# Reworking an antibody Fv against an ArsR/SmtB-family regulator, one replacement at a time

## The target and its site

The target is an ArsR/SmtB family metalloregulator from Streptomyces, possibly only one domain of the full protein. Proteins of this family are typically DNA-binding repressors that respond to metal ions. The binder is an antibody Fv. Every structure and every outcome below was computed by a prediction model, and none has been checked at the bench.

Target sequence: MATFFRALADPTRLKLLEFILGGERTTAECVTHAQISQPRVSVHLSCLTDCGYVTARRDGRRLLYSVGDPRVADLVLLARALAADNATLTCCPRIDPASPQGDDSR

Starting binder, VH and VL: VH: QVQLVQSGAEVKKPGSSVKVSCKASGGTLEYYTVSWVRQAPGQGLEWMGGITGSNGKTNYAQKFQGRVTITADESSAYMELSSLRSEDTAVYYCATGQWIHGRPYMLYWGQGTLVTVSS VL: DIQMTQSPSTLSASVGDRVTITCRASQNIDDDVAWYQQKPGKAPNLLIYKADTLHTGVPSRFSGSGSGTEFTLTISSLQPDDLATYYCQQVYDGPTFGQGTKVEVK

The two are predicted to dock like this:
Amino acid sequence: MATFFRALADPTRLKLLEFILGGERTTAECVTHAQISQPRVSVHLSCLTDCGYVTARRDGRRLLYSVGDPRVADLVLLARALAADNATLTCCPRIDPASPQGDDSR
Amino acid sequence: QVQLVQSGAEVKKPGSSVKVSCKASGGTLEYYTVSWVRQAPGQGLEWMGGITGSNGKTNYAQKFQGRVTITADESSAYMELSSLRSEDTAVYYCATGQWIHGRPYMLYWGQGTLVTVSS
Amino acid sequence: DIQMTQSPSTLSASVGDRVTITCRASQNIDDDVAWYQQKPGKAPNLLIYKADTLHTGVPSRFSGSGSGTEFTLTISSLQPDDLATYYCQQVYDGPTFGQGTKVEVK
Repeated sequence: MATFFRALADPTRLKLLEFILGGERTTAECVTHAQISQPRVSVHLSCLTDCGYVTARRDGRRLLYSVGDPRVADLVLLARALAADNATLTCCPRIDPASPQGDDSR
Repeated sequence: QVQLVQSGAEVKKPGSSVKVSCKASGGTLEYYTVSWVRQAPGQGLEWMGGITGSNGKTNYAQKFQGRVTITADESSAYMELSSLRSEDTAVYYCATGQWIHGRPYMLYWGQGTLVTVSS
Repeated sequence: DIQMTQSPSTLSASVGDRVTITCRASQNIDDDVAWYQQKPGKAPNLLIYKADTLHTGVPSRFSGSGSGTEFTLTISSLQPDDLATYYCQQVYDGPTFGQGTKVEVK
């Protein structure tokens, strides 16, 4: 369960999931939406796929990503509502939402 | 879960228009397609059209093309049907289409709005 | 438009009976089929999506099968609470409904 929720802890990955909740999306559309390189988008999409948040189907030469389970949208919307209700709280600084992405790059 | 609440019943004269609202409580419509489905008394379900919440694109059944207009904001969708006839007497439902495996299945339905068209 | 032809139009069965409803598409629609239950005076409720996937909270006596052009909804043991009209729907392109099957319980 913890790994499942950790998949949503990345701001770019969550942004991509929310984009895909609104419809079926190509990799190119995800790249345009996320404003990062295609290799990085592909890694995020693989992570979302491997954790069961999205599925892919082939349509000719392109992959189309969509949600495979209606409970994914319910989860994300509930989390947004709860986060909005608690927006005035100081969240735990030790979780570090600013992401110390270089911590393990030694 | 999204709960959909529709506007109240209406009685209309032939030739007029009706606008039915559908409000999401406890959520946003951004991640859904909103479809409008009607049911005449004793009849089956008939899809009228829909709107994709993320981009505002509409799609209408051919039968209603030119008479129906569907719009939406972040929490509400609206269906307007013009040039009403007695055959338009029906219960009008809104339903959310959640994108599952690339198709918008209608998971959450409003309670329905009765529109009666009589002279 | 993709036409969905549903049969029978009406059926009457006893509690405990196995009930089967058939829906035929005018073209191949893969497994892009939903089944709905509508009780008198109520909005429809989703039973099954993607031809065979049971929606959350739907009793396990309901099942769906089929792909391509022919689809079935089965109630393995009819209960008094199953008094309703049942609709198939294609979501392949411009969603359309079958004409409905009214199930009466003796």

Residue numbers simply count along each chain, so they won't match the usual antibody schemes.

The site on the target mixes greasy and charged surface. Helices supply L21, V76 and L77, along with P70 and A73, and the charged E18, E29, R71, D74 and R80. A loop carries G23, E24 and R25, and strands add T55, R57, S66 and V67.

In the starting model, VH did most of the work. Y31 in CDR-H1 hydrogen-bonded to the target's E18 and R80 and packed on L21 and L77. S54 in CDR-H2 bonded to R25. CDR-H3 ran along G23, S66, V67, G68 and P70. VL contributed mainly Y49, which sat against P70.

Each candidate below was built on the best design so far, which I'll call the reference.

## CDR-H1 and the glycine in CDR-H3

The first candidate carried the VH replacement E30N. If you make E30N in this binder, predicted binding to the target goes up by a large margin, so it became the new reference. E30, in CDR-H1, had only grazed the target's G22 and R80, and N30 grazed E18 and G22 instead. The clearer changes were in CDR-H3: Q98 gained a hydrogen bond to the backbone of L21, while W99 packed on E24 and paired backbone to backbone with V67. I100 lost its packing on G68. A neutral side chain probably suits the neighborhood of E18 better than an acid would, but that alone doesn't account for so large a gain.

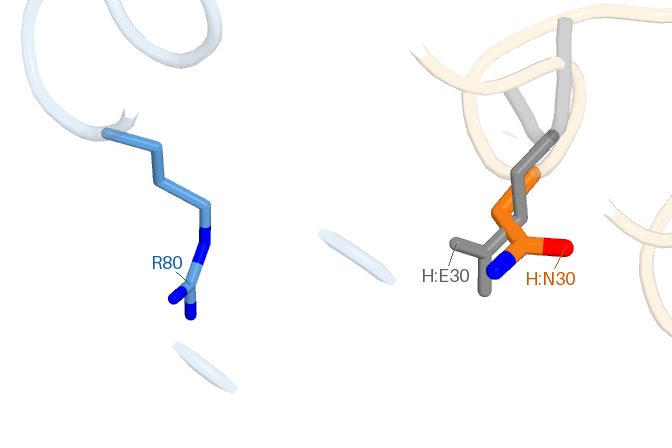
Close-up of VH E30N, with the old side chain in gray, the new one in orange and the target's R80 in blue. Dashes in these pictures mark polar contacts in a single prediction; the description keeps to bonds found in a majority of the models.

Next came VH G27M, also in CDR-H1. The predicted effect of G27M on target engagement was a large reduction relative to the reference, which stayed as it was. G27 had made only light contact with the target's L77. With M27 the model could not settle on a trustworthy placement, so there are no new contacts to interpret. A plausible reading is that a long side chain was poorly tolerated where glycine had none.

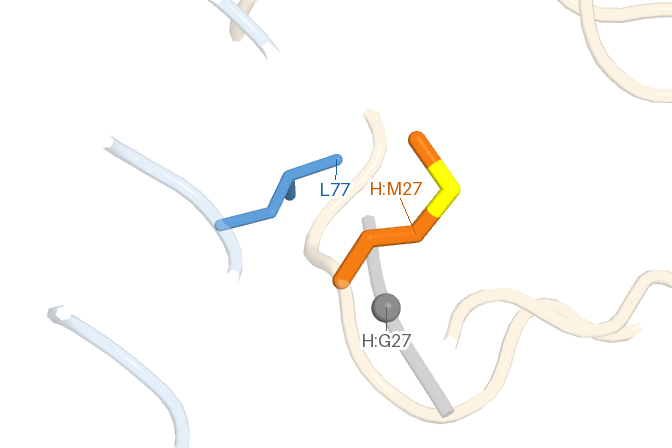
Close-up of VH G27M beside the target's L77.

The following candidate put a large aromatic into CDR-H3: VH G102W. Flagging G102W: probably much looser than the reference, according to the model, and not carried forward. G102 had used its own backbone to hydrogen-bond to the target's S66. Once W102 was in place, the predicted complex was too uncertain to say whether that bond survived. The likely problem is sheer bulk at a spot where the binder had offered only backbone.

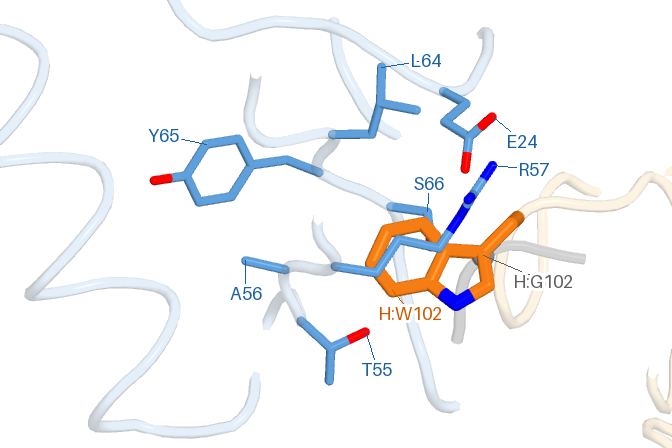
Close-up of VH G102W near the target's E24, T55, R57 and S66.

Then back to CDR-H1 for VH Y31L. Scoring Y31L suggests much poorer predicted binding to the target, and the reference was kept. Y31 had hydrogen-bonded to the target's E18 and R80 while packing on E18, L21, V76 and L77. L31 gave no dependable pose. Leucine is greasy enough for L21 and L77, but its side chain cannot hydrogen-bond, which probably matters beside E18 and R80.

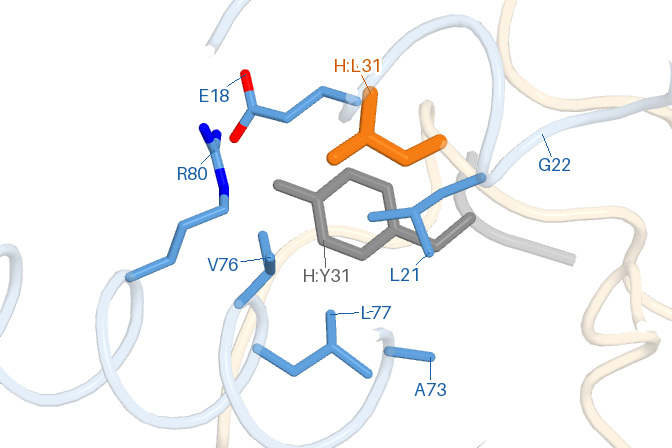
Close-up of VH Y31L among the target's E18, L21, V76, L77 and R80.

## CDR-L2 and the tip of CDR-H2

This candidate moved to the light chain, with T56Y in CDR-L2 of VL. Predicted binding of the target by this binder after T56Y deteriorated, so the reference did not change. T56 had barely met the target's R71, whereas Y56 packed against it. Meanwhile, three VH contacts disappeared: the Q98 bond to the backbone of L21, the W99 packing on E24 and the W99 backbone pairing with V67. The new aromatic contact probably didn't make up for those losses.

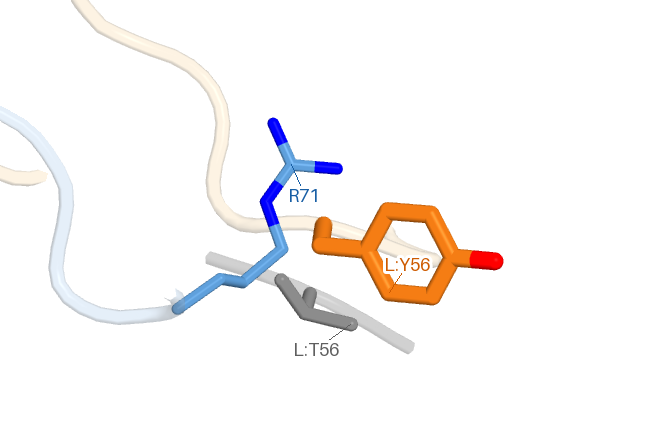
Close-up of VL T56Y against the target's R71.

In CDR-H2, the next replacement was VH G53P. The G53P variant is likely, by prediction, to bind the target more avidly than the reference, and it took over as the new one. G53 had only brushed the target's G22, and P53 had no steady contact at all. The contacts therefore don't explain the gain. Proline does restrict the backbone, so a better-held loop is possible, but nothing here demonstrates it.

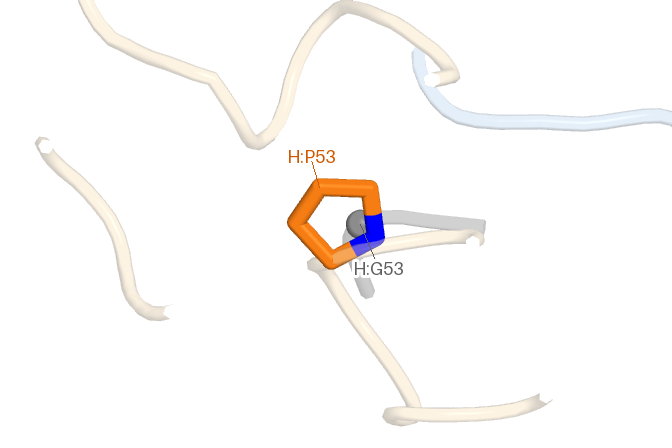
Close-up of VH G53P, with no target residue close enough to be drawn.

One position along was VH S54D. If you make S54D in this binder, predicted binding to the target stays about put, and the reference was retained. S54 hydrogen-bonded to the target's R25, and D54 formed a salt bridge with the same arginine. Both side chains are suited to a positively charged partner, which may be why the swap changed so little.

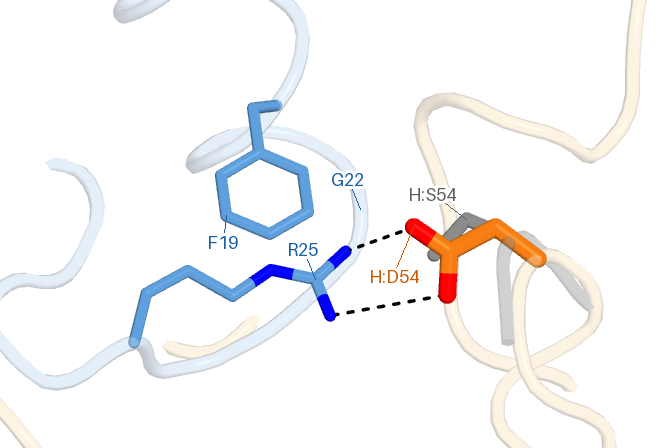
Close-up of VH S54D near the target's F19, G22 and R25.

## CDR-H2 paired with other loops

Here two VH replacements were made together: P53G, which restored the original glycine, and Q98L in CDR-H3. Their predicted joint effect on target engagement was a large reduction relative to the reference, which stayed in place. P53 had no steady target contact to lose, while Q98 had hydrogen-bonded to the backbone of the target's L21. No confident placement emerged for either new residue. Leucine cannot make that hydrogen bond, so Q98L may be part of the trouble, but the pair doesn't show how the damage was divided.

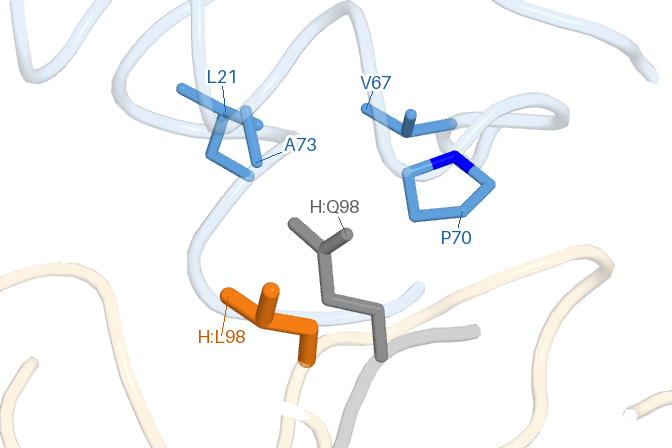
Close-up of VH Q98L near the target's L21, V67, P70 and A73.

Another pair spanned both chains: VH N55D in CDR-H2 and VL H55F in CDR-L2. Flagging N55D with H55F: probably tighter than the reference, on the model's estimate, so both were carried forward. N55 had made slight contact with the target's R25, and D55 formed a salt bridge with it. On the other chain, H55 had no steady contact, while F55 packed on P70. Opposite charge at R25 and a greasy ring on P70 both make chemical sense, but the two were never separated.

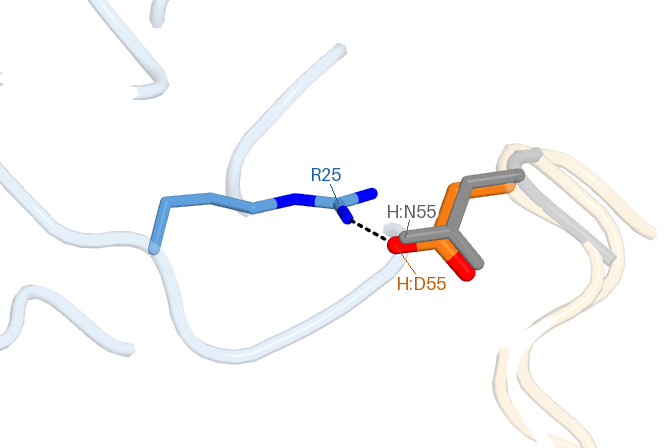
Close-up of VH N55D facing the target's R25.

The next pair was VH Y31V and VH K57S. Scoring Y31V with K57S suggests poorer predicted binding to the target, and the reference was unchanged. Y31 had bonded to the target's E18 and packed on E18, L21, V76 and L77; V31 kept only the packing on L21 and L77. K57 had formed a salt bridge with E29, and S57 reached nothing steadily. Q98 picked up packing on V67. Losing polar and charged partners probably outweighed that, though the share due to each replacement is unknown.

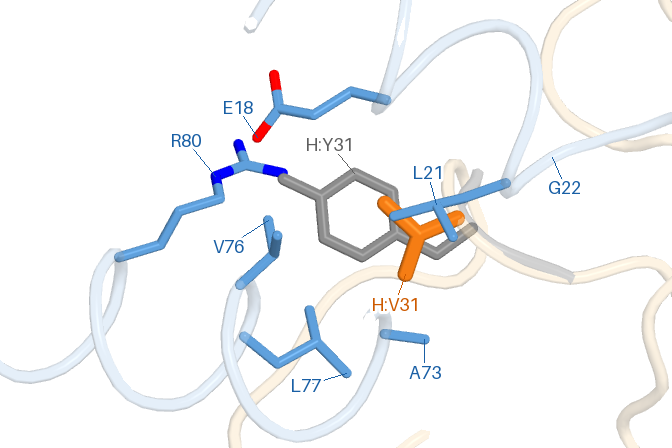
Close-up of VH Y31V among the target's E18, L21, V76 and L77.

Position 31 came up again alongside CDR-H3, as VH Y31S plus VH L107H. Predicted binding of the target by this binder after Y31S and L107H deteriorated, and neither was kept. S31 packed only on the target's L77, and H107 merely grazed P70, where L107 had packed. Q98 gained packing on L21 and V67 but lost its bond to the backbone of L21. Y32 let go of A73, and D55 ended up near the like-charged E29. Smaller or more polar side chains probably suit these greasy patches less well, but the two effects can't be told apart.

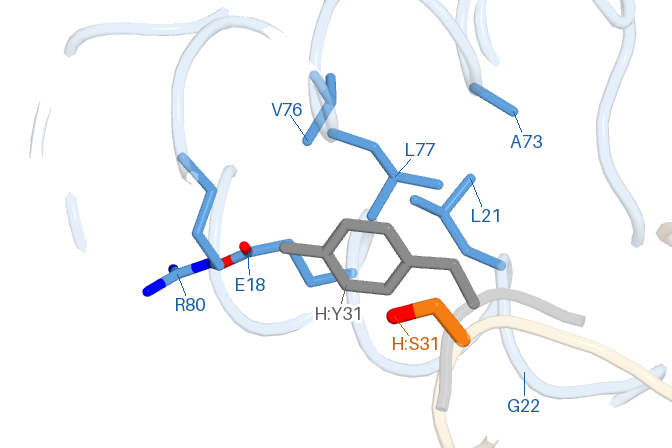
Close-up of VH Y31S among the target's E18, L21, V76 and L77.

The last pair in this group was VH D55Y with VH R103V. The D55Y and R103V variant is likely, by prediction, to bind the target far less avidly than the reference, which remained the one to beat. D55 had held a salt bridge with the target's R25. R103 had sat near R57, positive beside positive. The model gave no reliable position for either new residue. Losing the negative charge opposite R25 is one plausible cost, and relieving the R103 clash of charge did not rescue the pair.

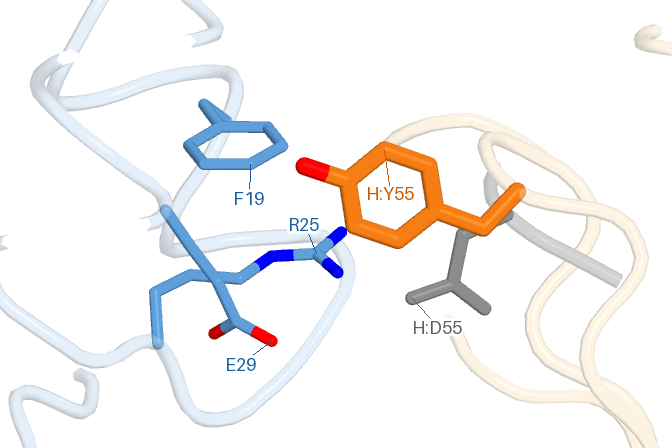
Close-up of VH D55Y near the target's F19, R25 and E29.

## CDR-H3 and its neighbor Y32

A gentle change followed in CDR-H3: VH I100V. If you make I100V in this binder, predicted binding to the target stays roughly put, so the reference was not replaced. I100 packed on the target's P70, and so did V100. Both are greasy, branched side chains, and the slightly smaller one seems to have been enough for the proline.

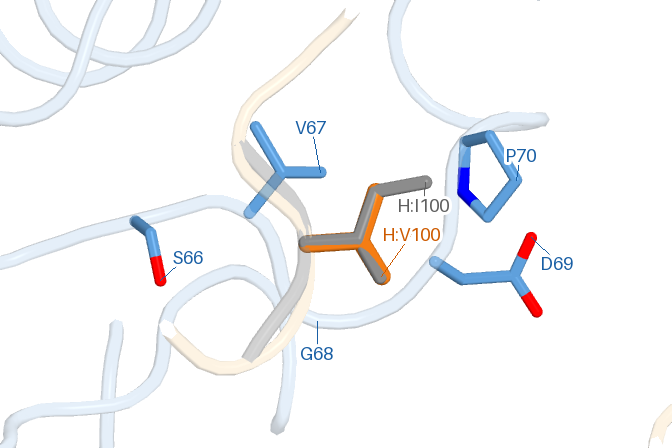
Close-up of VH I100V near the target's S66, V67, G68 and P70.

Beside Y31, the next replacement was VH Y32I. The predicted effect of Y32I on target engagement was a reduction relative to the reference, which was kept. Y32 had packed on the target's A73 and L77, while I32 only skimmed L21, G22 and L77. Y31 suffered too, losing its bond to E18 and its packing on L21 and V76, though it gained packing on R80. Q98 shifted onto A73. An aromatic ring probably covers this patch better than isoleucine does.

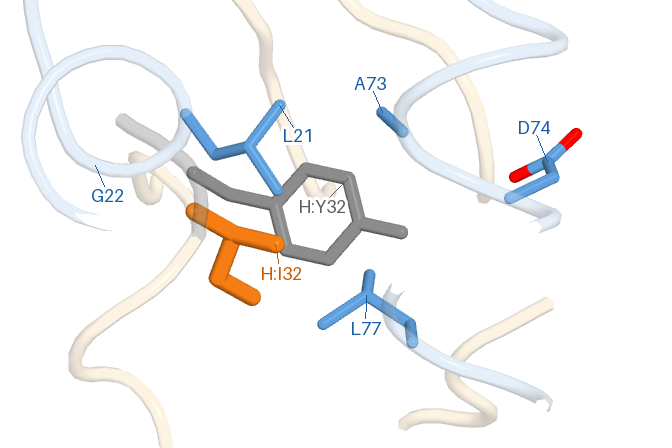
Close-up of VH Y32I near the target's L21, A73 and L77.

The following candidate replaced the CDR-H3 tryptophan: VH W99E. Flagging W99E: probably much looser than the reference, again by prediction, and not adopted. W99 had packed on the target's G23 and E24 and paired backbone to backbone with V67. E99 kept the V67 pairing and the contact with E24, and even hydrogen-bonded to the backbone of E24. It also placed one acid beside another, and the likely repulsion fits the poor result. Nearby, H101 exchanged its bond to the backbone of G68 for one to T55.

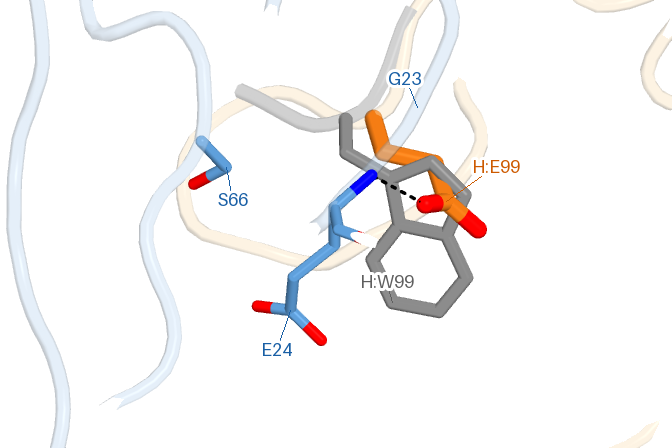
Close-up of VH W99E beside the target's G23, E24 and S66.

The last candidate was VH Q98Y. Scoring Q98Y suggests poorer predicted binding to the target, so the reference stood. On its own, Y98 looked busy: it packed on the target's L21, V67, P70, A73 and L77 and hydrogen-bonded to D74. But the Q98 bond to the backbone of L21 was gone, Y31 lost E18 and V76, and Y32 lost A73. Y31 did gain packing on R80. The larger ring probably gained its contacts at its neighbors' expense.

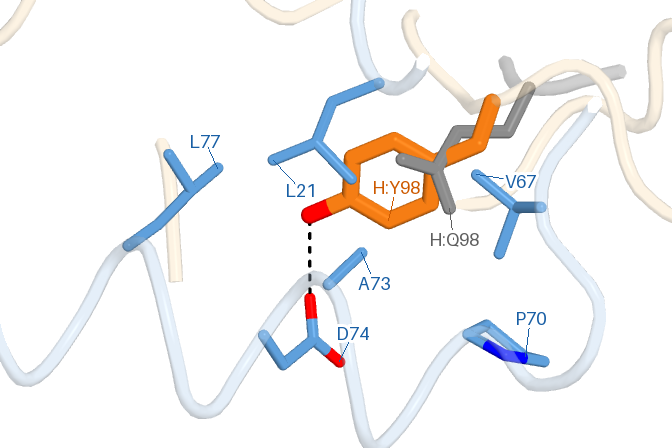
Close-up of VH Q98Y among the target's L21, V67, P70, A73, D74 and L77.

## The finished interface

The best design overall was the reference left standing, with E30N, G53P and N55D in VH and H55F in VL. It was predicted to bind far better than the starting binder, with a confidently modelled interface.

Final binder, VH and VL: VH: QVQLVQSGAEVKKPGSSVKVSCKASGGTLNYYTVSWVRQAPGQGLEWMGGITPSDGKTNYAQKFQGRVTITADESSAYMELSSLRSEDTAVYYCATGQWIHGRPYMLYWGQGTLVTVSS VL: DIQMTQSPSTLSASVGDRVTITCRASQNIDDDVAWYQQKPGKAPNLLIYKADTLFTGVPSRFSGSGSGTEFTLTISSLQPDDLATYYCQQVYDGPTFGQGTKVEVK

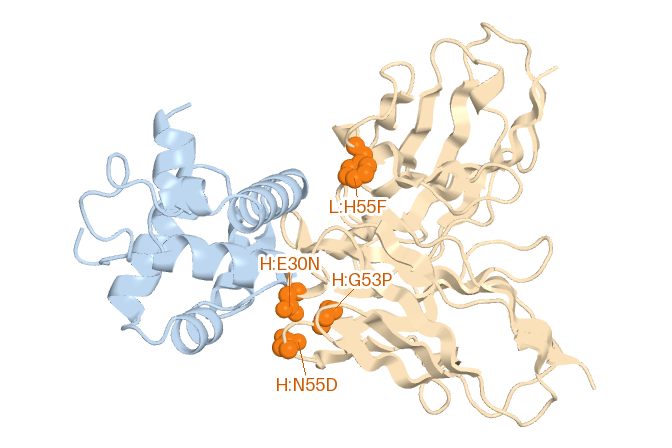
The whole final complex, with the target in pale blue, the binder in pale orange and the side chains that differ from the start as orange spheres.

## What this target wants from a binder

The predictions favor a tyrosine at VH position 31, able to hydrogen-bond to E18 and pack on L21, V76 and L77. Leucine was much worse there on its own; valine and serine also did worse, though each came with a second replacement. Position 32 favors tyrosine over isoleucine against A73 and L77.

R25 wants a polar or acidic partner. At position 54, serine and aspartate were predicted to be about equal. Aspartate at 55 looks useful, but it was only ever tested in pairs. K57 opposite E29 also makes sense on charge, with the same caveat.

In CDR-H3, keep Q98 for the backbone of L21 and W99 for G23 and E24. More contact is not automatically better at 98, as the tyrosine showed, and an acid at 99 should be avoided. Position 100 needs a modest greasy side chain for P70, and either isoleucine or valine will do. Leucine at 107 fits the same proline, though its one replacement was tested only in a pair.

Leave the glycines at 27 and 102 alone, since bulk there was predicted to be very costly. The gains from N30 and P53 are worth keeping even though their own contacts don't explain them. On the light chain, F55 on P70 is promising but was never tested apart from D55, and T56 was favored over tyrosine.